# Shaping a minibinder for a VRR-NUC domain-containing protein

The target was a VRR-NUC domain-containing protein.

Target sequence: MTEKQLQRKVIKYLKSLPNTWFFKVWGGGYQRAGIPDLICCINGIFIAIELKGDNGKPTELQKMNIKNINDAGGIGVILYPKGFKEFKKLVGEVKRCNIPTAGWSVLKNASFSSILDTSKD

Starting binder sequence: DEDRLIAAAQKLFVRFFEAQGKGKASEVTERDVDALEELVRRFPPGPNRRGGEAFVRHMRALVRRFRRQ

Folding the sequences together gives this model.
């Protein structure tokens, strides 16, 4: 699956959700700054998503930006096609829980590492 | 005006991470976040306002985190 195919799939999923606000971050020269591809705000929680196709690898700058988002209390993810089911679980938990900062500690576990772990190749 | 909200939110987000990558994250301040918050407050209750408020809250947290260091 290409990055663009994943983007369409993720956007279709997000559009299906009630009370969800999201947008694409425009590319151009800003992609060199490692800026995540999608921003969404769900249940008062900020989520930034770096999308990768099956063979994509995140840059060090992309990883640093995602880390800084997580450190500031949001949710930063690097999302591969294999991680889409786990991403839907994450969103379901965000919609069910009203825990703006504690929930992110939970998401650093296997689900999160699965999404992030696909970046090492 | 949803498009204007998104454009303003994107501009602030991009400016912050560009500045951070250059070691100059302090160039984006809480005044910049406040300007976006003013725009968000013009929306009636609903997804745009709730989404904008969550975005503003996180951007403020980012700005404050890097200013304290």
């Amino acid at each position: 699956m290409t990055e663009k195919q994943l983007q369409r799939k993720v956007i279709k999923y997000l559009k299906s959700l009630p009370n969800t606000w999201f947008f694409k971050v425009w590319g151009g020269g800003y992609q060199r700054a490692g800026i995540p591809d999608l921003i969404c705000c769900i249940n008062g929680i900020f989520i930034a998503i770096e999308l990768k196709g099956d063979n994509g690898k995140p840059t060090e700058l992309q990883k640093m930006n995602i880390k800084n988002i997580n450190d500031a209390g949001g949710i930063g993810v690097i999302l591969y096609p294999k991680g889409f089911k786990e991403f839907k679980k994450l969103v379901g938990e965000v919609k069910r829980c009203n825990i703006p900062t504690a929930g992110w500690s939970v998401l650093k576990n296997a689900s999160f590492s699965s999404i992030l772990d696909t970046s090492k190749d | 005006d949803e498009d204007r909200l998104i454009a303003a939110a994107q501009k602030l987000f991009v400016r912050f991470f560009e500045a951070q990558g250059k070691g100059k994250a302090s160039e984006v301040t809480e005044r910049d976040v406040d300007a976006l918050e003013e725009l968000v407050r013009r929306f009636p209750p609903g997804p745009n306002r709730r989404g904008g408020e969550a975005f503003v809250r996180h951007m403020r947290a980012l700005v404050r985190r890097f200013r304290r260091q």

All structures and binding effects described here were inferred by computation, not observed in an experiment.

## Helix 3 near the target's W21

The first mutant swapped G to I at position 51, in the binder's helix 3, and was predicted to bind far worse than the start. The glycine had only grazed the target's W21 and C41, and with isoleucine the binder could not be placed reliably. Glycine has no side chain, so a bulky, branched one probably found no room here. The start remained the working design, the base for the next mutant.

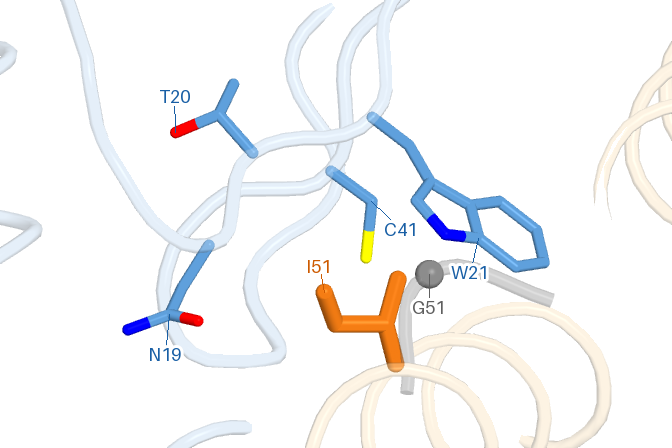
G to I at position 51, with the old residue in gray, the new one in orange, and target residues N19, T20, W21 and C41 in blue. Throughout, dashed lines are the polar contacts of just the one model drawn; the text follows the consensus of the predictions, so the two can differ.

Swapping P to T at position 47, also in helix 3, gave a predicted gain. Proline had just brushed the target's W21, whereas threonine settled against N19, T20 and W21. With both a hydroxyl and a methyl group, it may suit this partly polar junction of loop and strand. Elsewhere, binder F13 reached target V25, while binder F66 left target N68. T47 joined the working design.

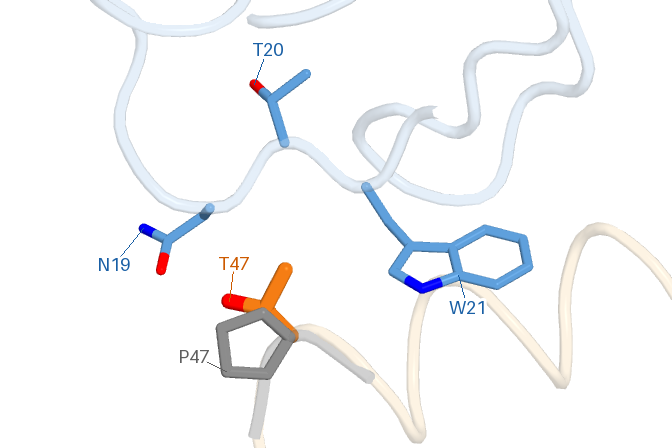
P to T at position 47, beside target residues N19, T20 and W21.

## The target's helix, I35 patch and W26 loop

R to Q at position 50 and L to W at position 62, both in helix 3, together scored far below the working design. Glutamine lost the arginine's hydrogen bond to target N19. Tryptophan lay against N68 and I69 on the target's helix, where leucine had met A72, and binder Q20 lost its hydrogen bonds to target N65 and N68. The large ring may have crowded Q20 out, though either swap could have been costly.

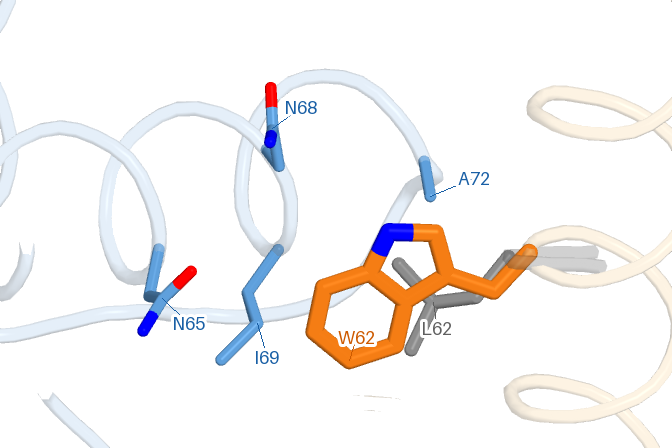
L to W at position 62, with target residues N65, N68, I69 and A72.

In helix 1, F to V at position 13 with F to L at position 17 brought a large predicted loss. Binder F13 had nestled among the target's hydrophobic V25, I35, P36, I39 and F46, but valine held no lasting contact, presumably for lack of reach. Leucine kept target I35 and N65 while giving up I69. Binder E18 and Q20 picked up contacts with target A33 and N68, respectively, but Q20 lost its hydrogen bond to target N65 and binder T47 slipped off target N19 and T20.

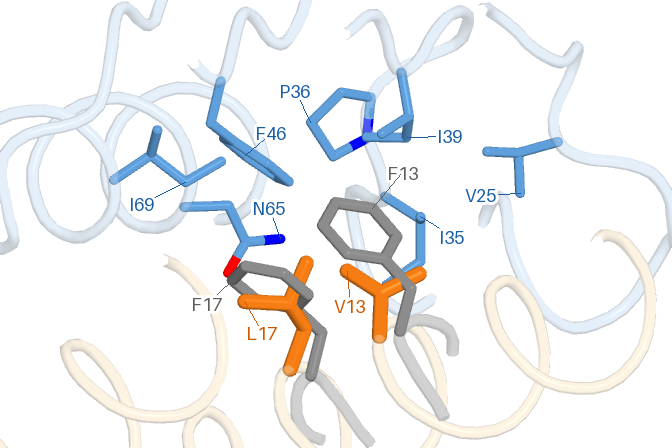
F to V at position 13 and F to L at position 17, among target residues including I35, P36, I39, F46 and I69.

The next mutant combined Q to V at position 10 in helix 1 with N to W at position 48 in helix 3, and ranked far worse. Binder Q10 had hydrogen-bonded to the backbone of target W26, and binder N48 to target W21. Valine still touched W26, along with target F23, and tryptophan rested on W21, but both bonds were gone. Greasy contact was apparently a poor substitute at one or both sites.

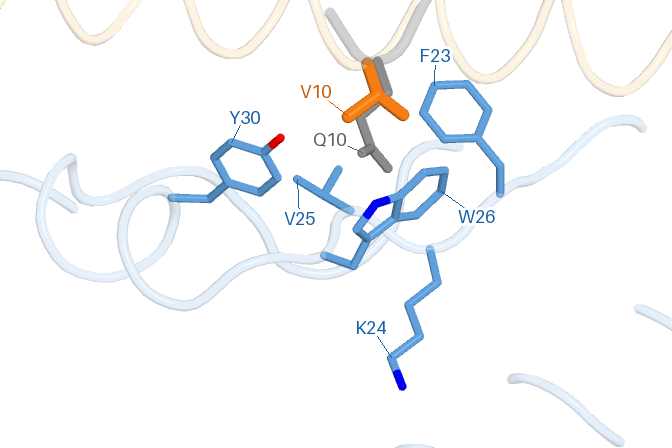
Q to V at position 10, near target residues F23, V25, W26 and Y30.

With F to E at position 13 and N to F at position 48, the binder was predicted to bind far worse. No dependable arrangement of the complex emerged. Glutamate would put a charge into the target's hydrophobic patch, where it would have to shed its water, and phenylalanine cannot make the asparagine's side-chain hydrogen bond to target W21. Either could explain the result.

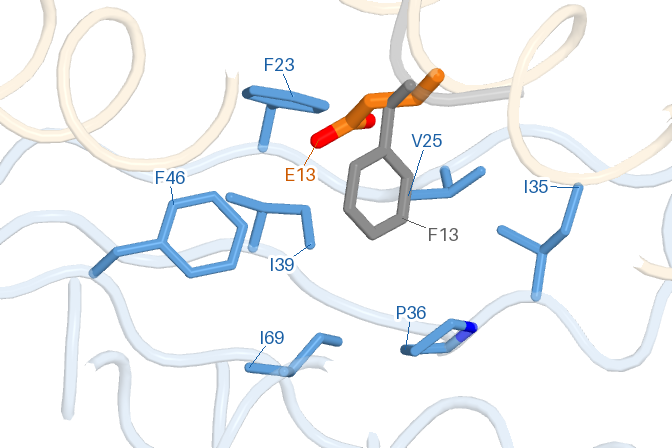
F to E at position 13, overlaid on the earlier design's pose with target residues including I35, P36, I39 and F46.

Pairing F to L at position 17 with L to M at position 62 was predicted to stabilize the complex. Binder L17 kept target I35 and N65 and let go of I69, while the flexible methionine shifted position 62 from target A72 to I69, perhaps covering what the ring had vacated. Binder Q20 lost its hydrogen bond to target N65. Both swaps entered the working design, and neither can be credited alone. Since L17 was acceptable here, valine at position 13 looked the likelier cause of the earlier loss in which L17 appeared.

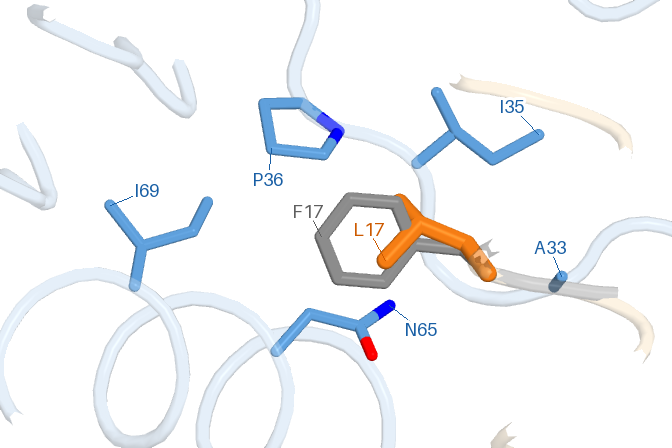
F to L at position 17, with target residues A33, I35, P36, N65 and I69.

A mutant carrying E to M at position 2 in helix 1 and R to K at position 65 in helix 3 scored far below the new working design. Its placement on the target was uncertain. Binder E2 had only skimmed target W21, whereas R65 had lain along target D71 and A72 and formed a salt bridge with D71. Lysine keeps the charge but lacks arginine's reach and broad hydrogen-bonding tip. That may have mattered, although the swap was not tested alone.

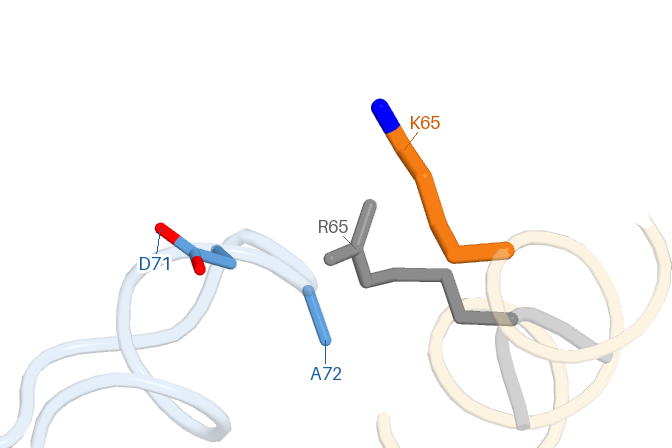
R to K at position 65, overlaid on the earlier design's pose beside target residues D71 and A72.

Q to W at position 10 and L to W at position 17 produced a large predicted loss. Both rings found partners: binder W10 met target F23, V25, W26 and Y30, and binder W17 met target I35, N65 and I69. Yet the hydrogen bond to the target's W26 backbone disappeared, as did the one from binder N48 to target W21. Binder H58 lost target A72, and M62 moved from target I69 to A72. Extra bulk on helix 1 seems to have unsettled helix 3.

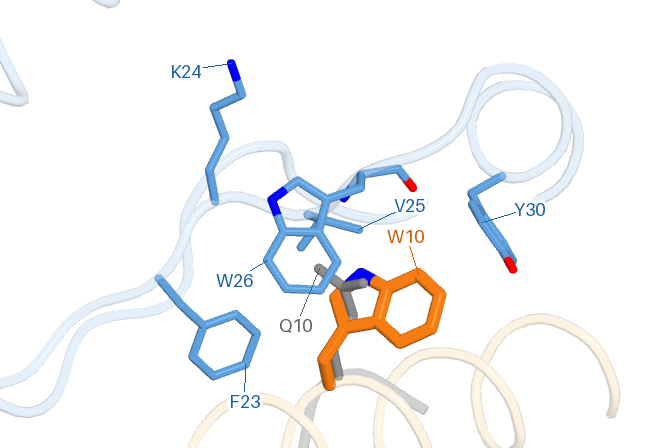
Q to W at position 10, near target residues F23, V25, W26 and Y30.

## The target's strands and the G44 loop

L to F at position 17, accompanied by A to G at position 54 in helix 3, ranked worse. The restored phenylalanine regained target I69. Alanine's methyl group had fitted against target C41 and G44, which glycine hardly reached. Losing that fit, along with glycine's tendency to loosen helices, could account for the drop, but the reversal at position 17 may have contributed.

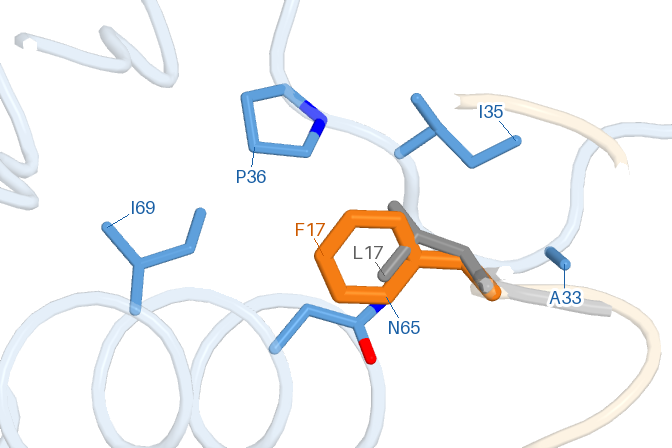
L to F at position 17, with target residues including I35, N65 and I69.

Two swaps in helix 1, L to V at position 5 and F to N at position 13, were predicted to destabilize the complex greatly. Binder L5 had leaned on target W21, and F13 on target I35, P36, I39, F46 and I69. The mutant had no trustworthy bound structure, but a small polar amide would be expected to cover that oily surface poorly, and valine might fall short of W21.

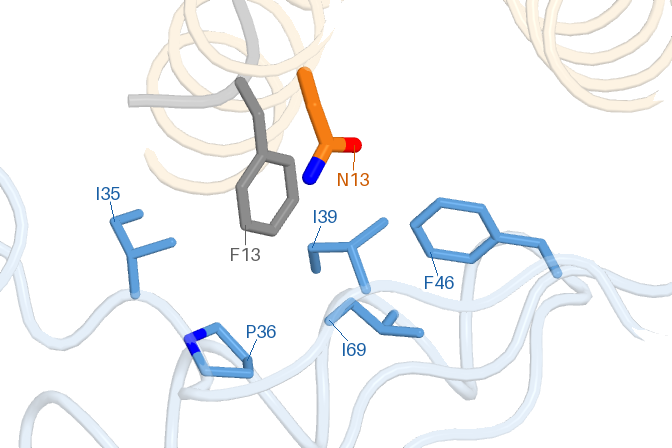
F to N at position 13, among target residues I35, P36, I39, F46 and I69.

A to I at position 9 with F to Y at position 13, again in helix 1, scored far below the working design. Isoleucine added target W21 to the alanine's contact with F23, while tyrosine retained only I35 and I39 of the target's patch. Binder L5 and I6 came away from target W21, and binder V14 from target I35, despite new contacts by binder Q10 and M62. The larger residue at position 9, the added hydroxyl, or both may have pushed the helix out of its seat.

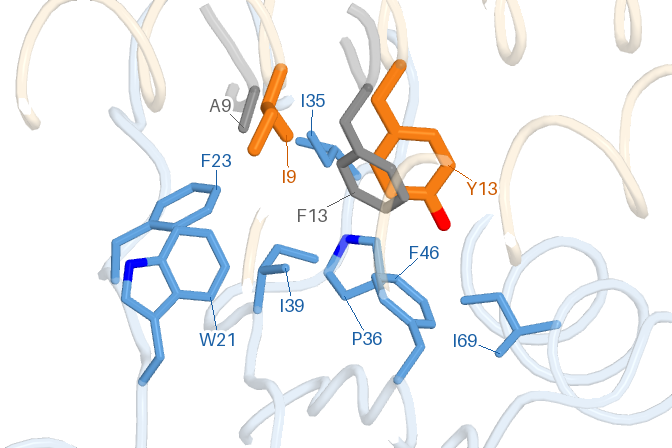
F to Y at position 13 and A to I at position 9, with target residues including W21, F23, I35, I39 and F46.

In helix 3, F to M at position 55 plus A to L at position 61 was predicted to bind far worse. The mutant's position on the target could not be pinned down. Binder F55 had sat among the target's W21, F23, I39, C41 and F46, an aromatic-rich surface that methionine may fill less well than a flat ring. Binder A61 had been at the edge of contact with target A72, so leucine could also have been too large.

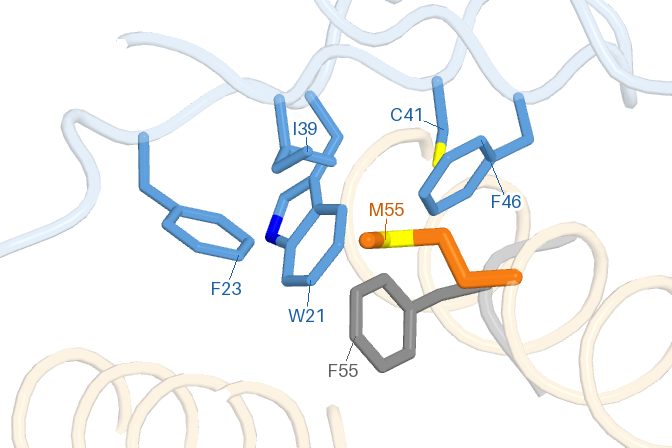
F to M at position 55, overlaid on the earlier design's pose with target residues W21, F23, I39, C41 and F46.

Combining F to Y at position 13 with F to M at position 55 also gave a large predicted loss, with no convincing bound arrangement. The two binder phenylalanines had shared target I39 and F46 from separate helices. Each swap looks mild on paper, but together they altered what appeared to be the center of the interface.

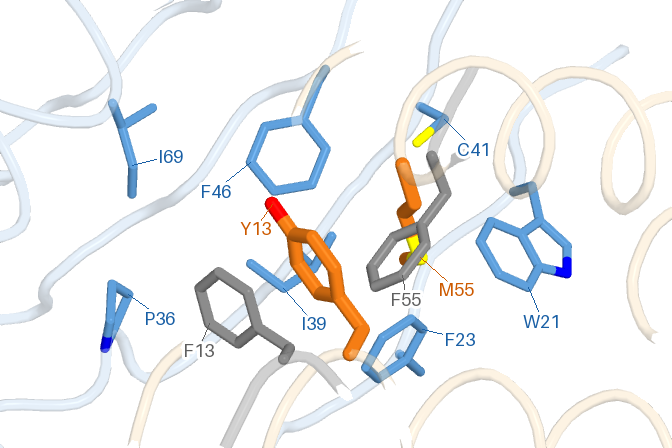
F to M at position 55 and F to Y at position 13, overlaid on the earlier design's pose with target residues including W21, F23, I39 and F46.

The mutant with A to Q at position 54 and A to I at position 61 ranked far worse. It too lacked a reliable placement. These binder alanines had faced target C41 and G44, and target A72, respectively. If helix 3 runs close to the target at either spot, a larger side chain would prop it away.

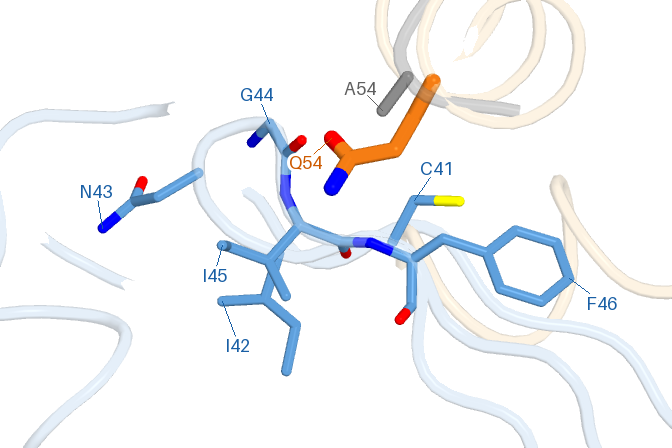
A to Q at position 54, overlaid on the earlier design's pose beside target residues C41 through F46.

## Polar contacts at the target's W26, D71 and N19

Q to I at position 10 and R to A at position 65 were predicted to destabilize the complex severely. The bound structure was too uncertain to read. Still, isoleucine's side chain cannot hydrogen-bond to the target's W26 backbone, nor can alanine form a salt bridge with target D71, so the mutant probably lost a polar anchor on each helix.

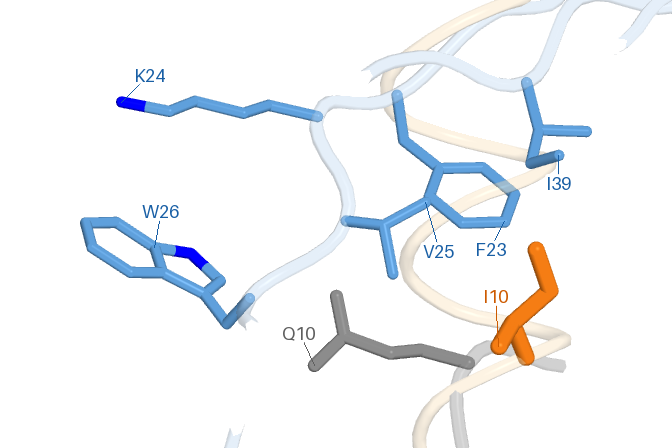
Q to I at position 10, overlaid on the earlier design's pose with target residues including F23, V25 and W26.

On its own, R to H at position 50 scored about level with the working design and was not kept. By this stage the arginine made only glancing contact with target N19, and histidine made no steady contact, so there was apparently little to lose. Binder Q10 gained a contact with target F23, to no evident benefit.

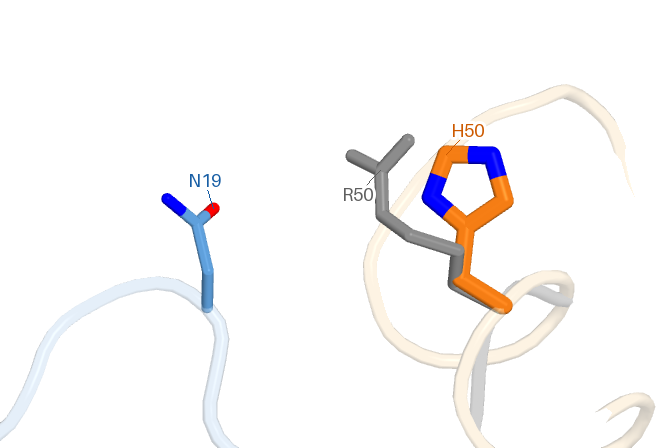
R to H at position 50, beside target residue N19.

Q to N at position 10 with G to A at position 21, both in helix 1, was predicted to bind better. The shorter amide preserved the hydrogen bond to the target's W26 backbone and exchanged contact with target V25 for F23. Binder I6 and A7 now met W26 too, suggesting a snugger fit, and binder Q20 regained its hydrogen bond to target N65. Alanine only brushed target L61, where glycine had no steady partner, but it may have steadied the helix. Both swaps were kept, and their separate contributions are unknown.

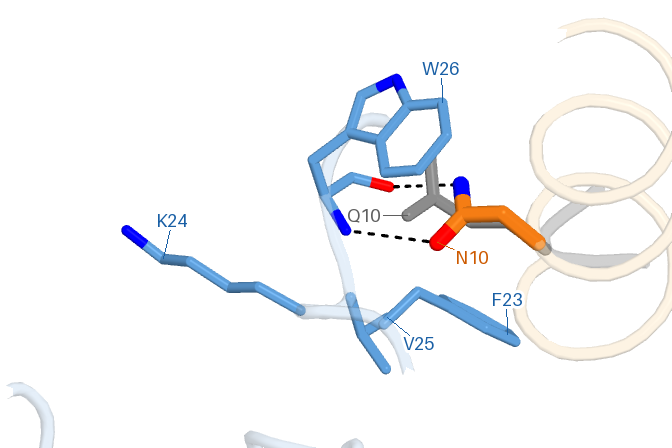
Q to N at position 10, with target residues F23, K24, V25 and W26.

## The whole interface

That mutant was the best design overall and ranked far better than the start. It carried Q to N at position 10, F to L at position 17, G to A at position 21, P to T at position 47 and L to M at position 62, and its interface was predicted with confidence.

Final binder sequence: DEDRLIAAANKLFVRFLEAQAKGKASEVTERDVDALEELVRRFPPGTNRRGGEAFVRHMRAMVRRFRRQ

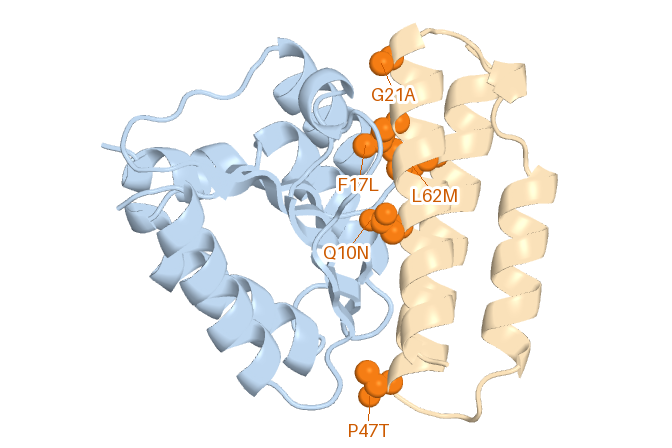
The final complex, with the target in pale blue, the binder in pale orange, and side chains that differ from the start as orange spheres.

The predictions favored a binder built around phenylalanines at positions 13 and 55, covering the target's hydrophobic surface from I35 and P36 across I39 and F46 to W21 and F23. Every mutant that changed either ring ranked far worse, though each carried a second swap. Beside this core, the predictions favored small residues near target C41: glycine at binder position 51 and alanine at 54. Along the target's helix they preferred medium, flexible hydrophobic side chains, with binder L17 and M62 as a pair.

Around the edge, the favored design had a short amide at position 10 bonding to the target's W26 backbone, introduced along with alanine at 21. It also had threonine at 47 and asparagine at 48 against target W21, and arginine at 65 paired with target D71. Binder position 50 tolerated histidine.

The predictions argued against shrinking F13 or making it polar, and against trading the hydrogen-bonding side chains at 10 and 48 for greasy ones. Mutants with extra bulk at binder positions 9, 51, 54 or 61, or tryptophan at 17 or 62, also fared badly, although only position 51 was tested alone. A larger side chain could touch more of this target and still leave the binder predicted to bind worse.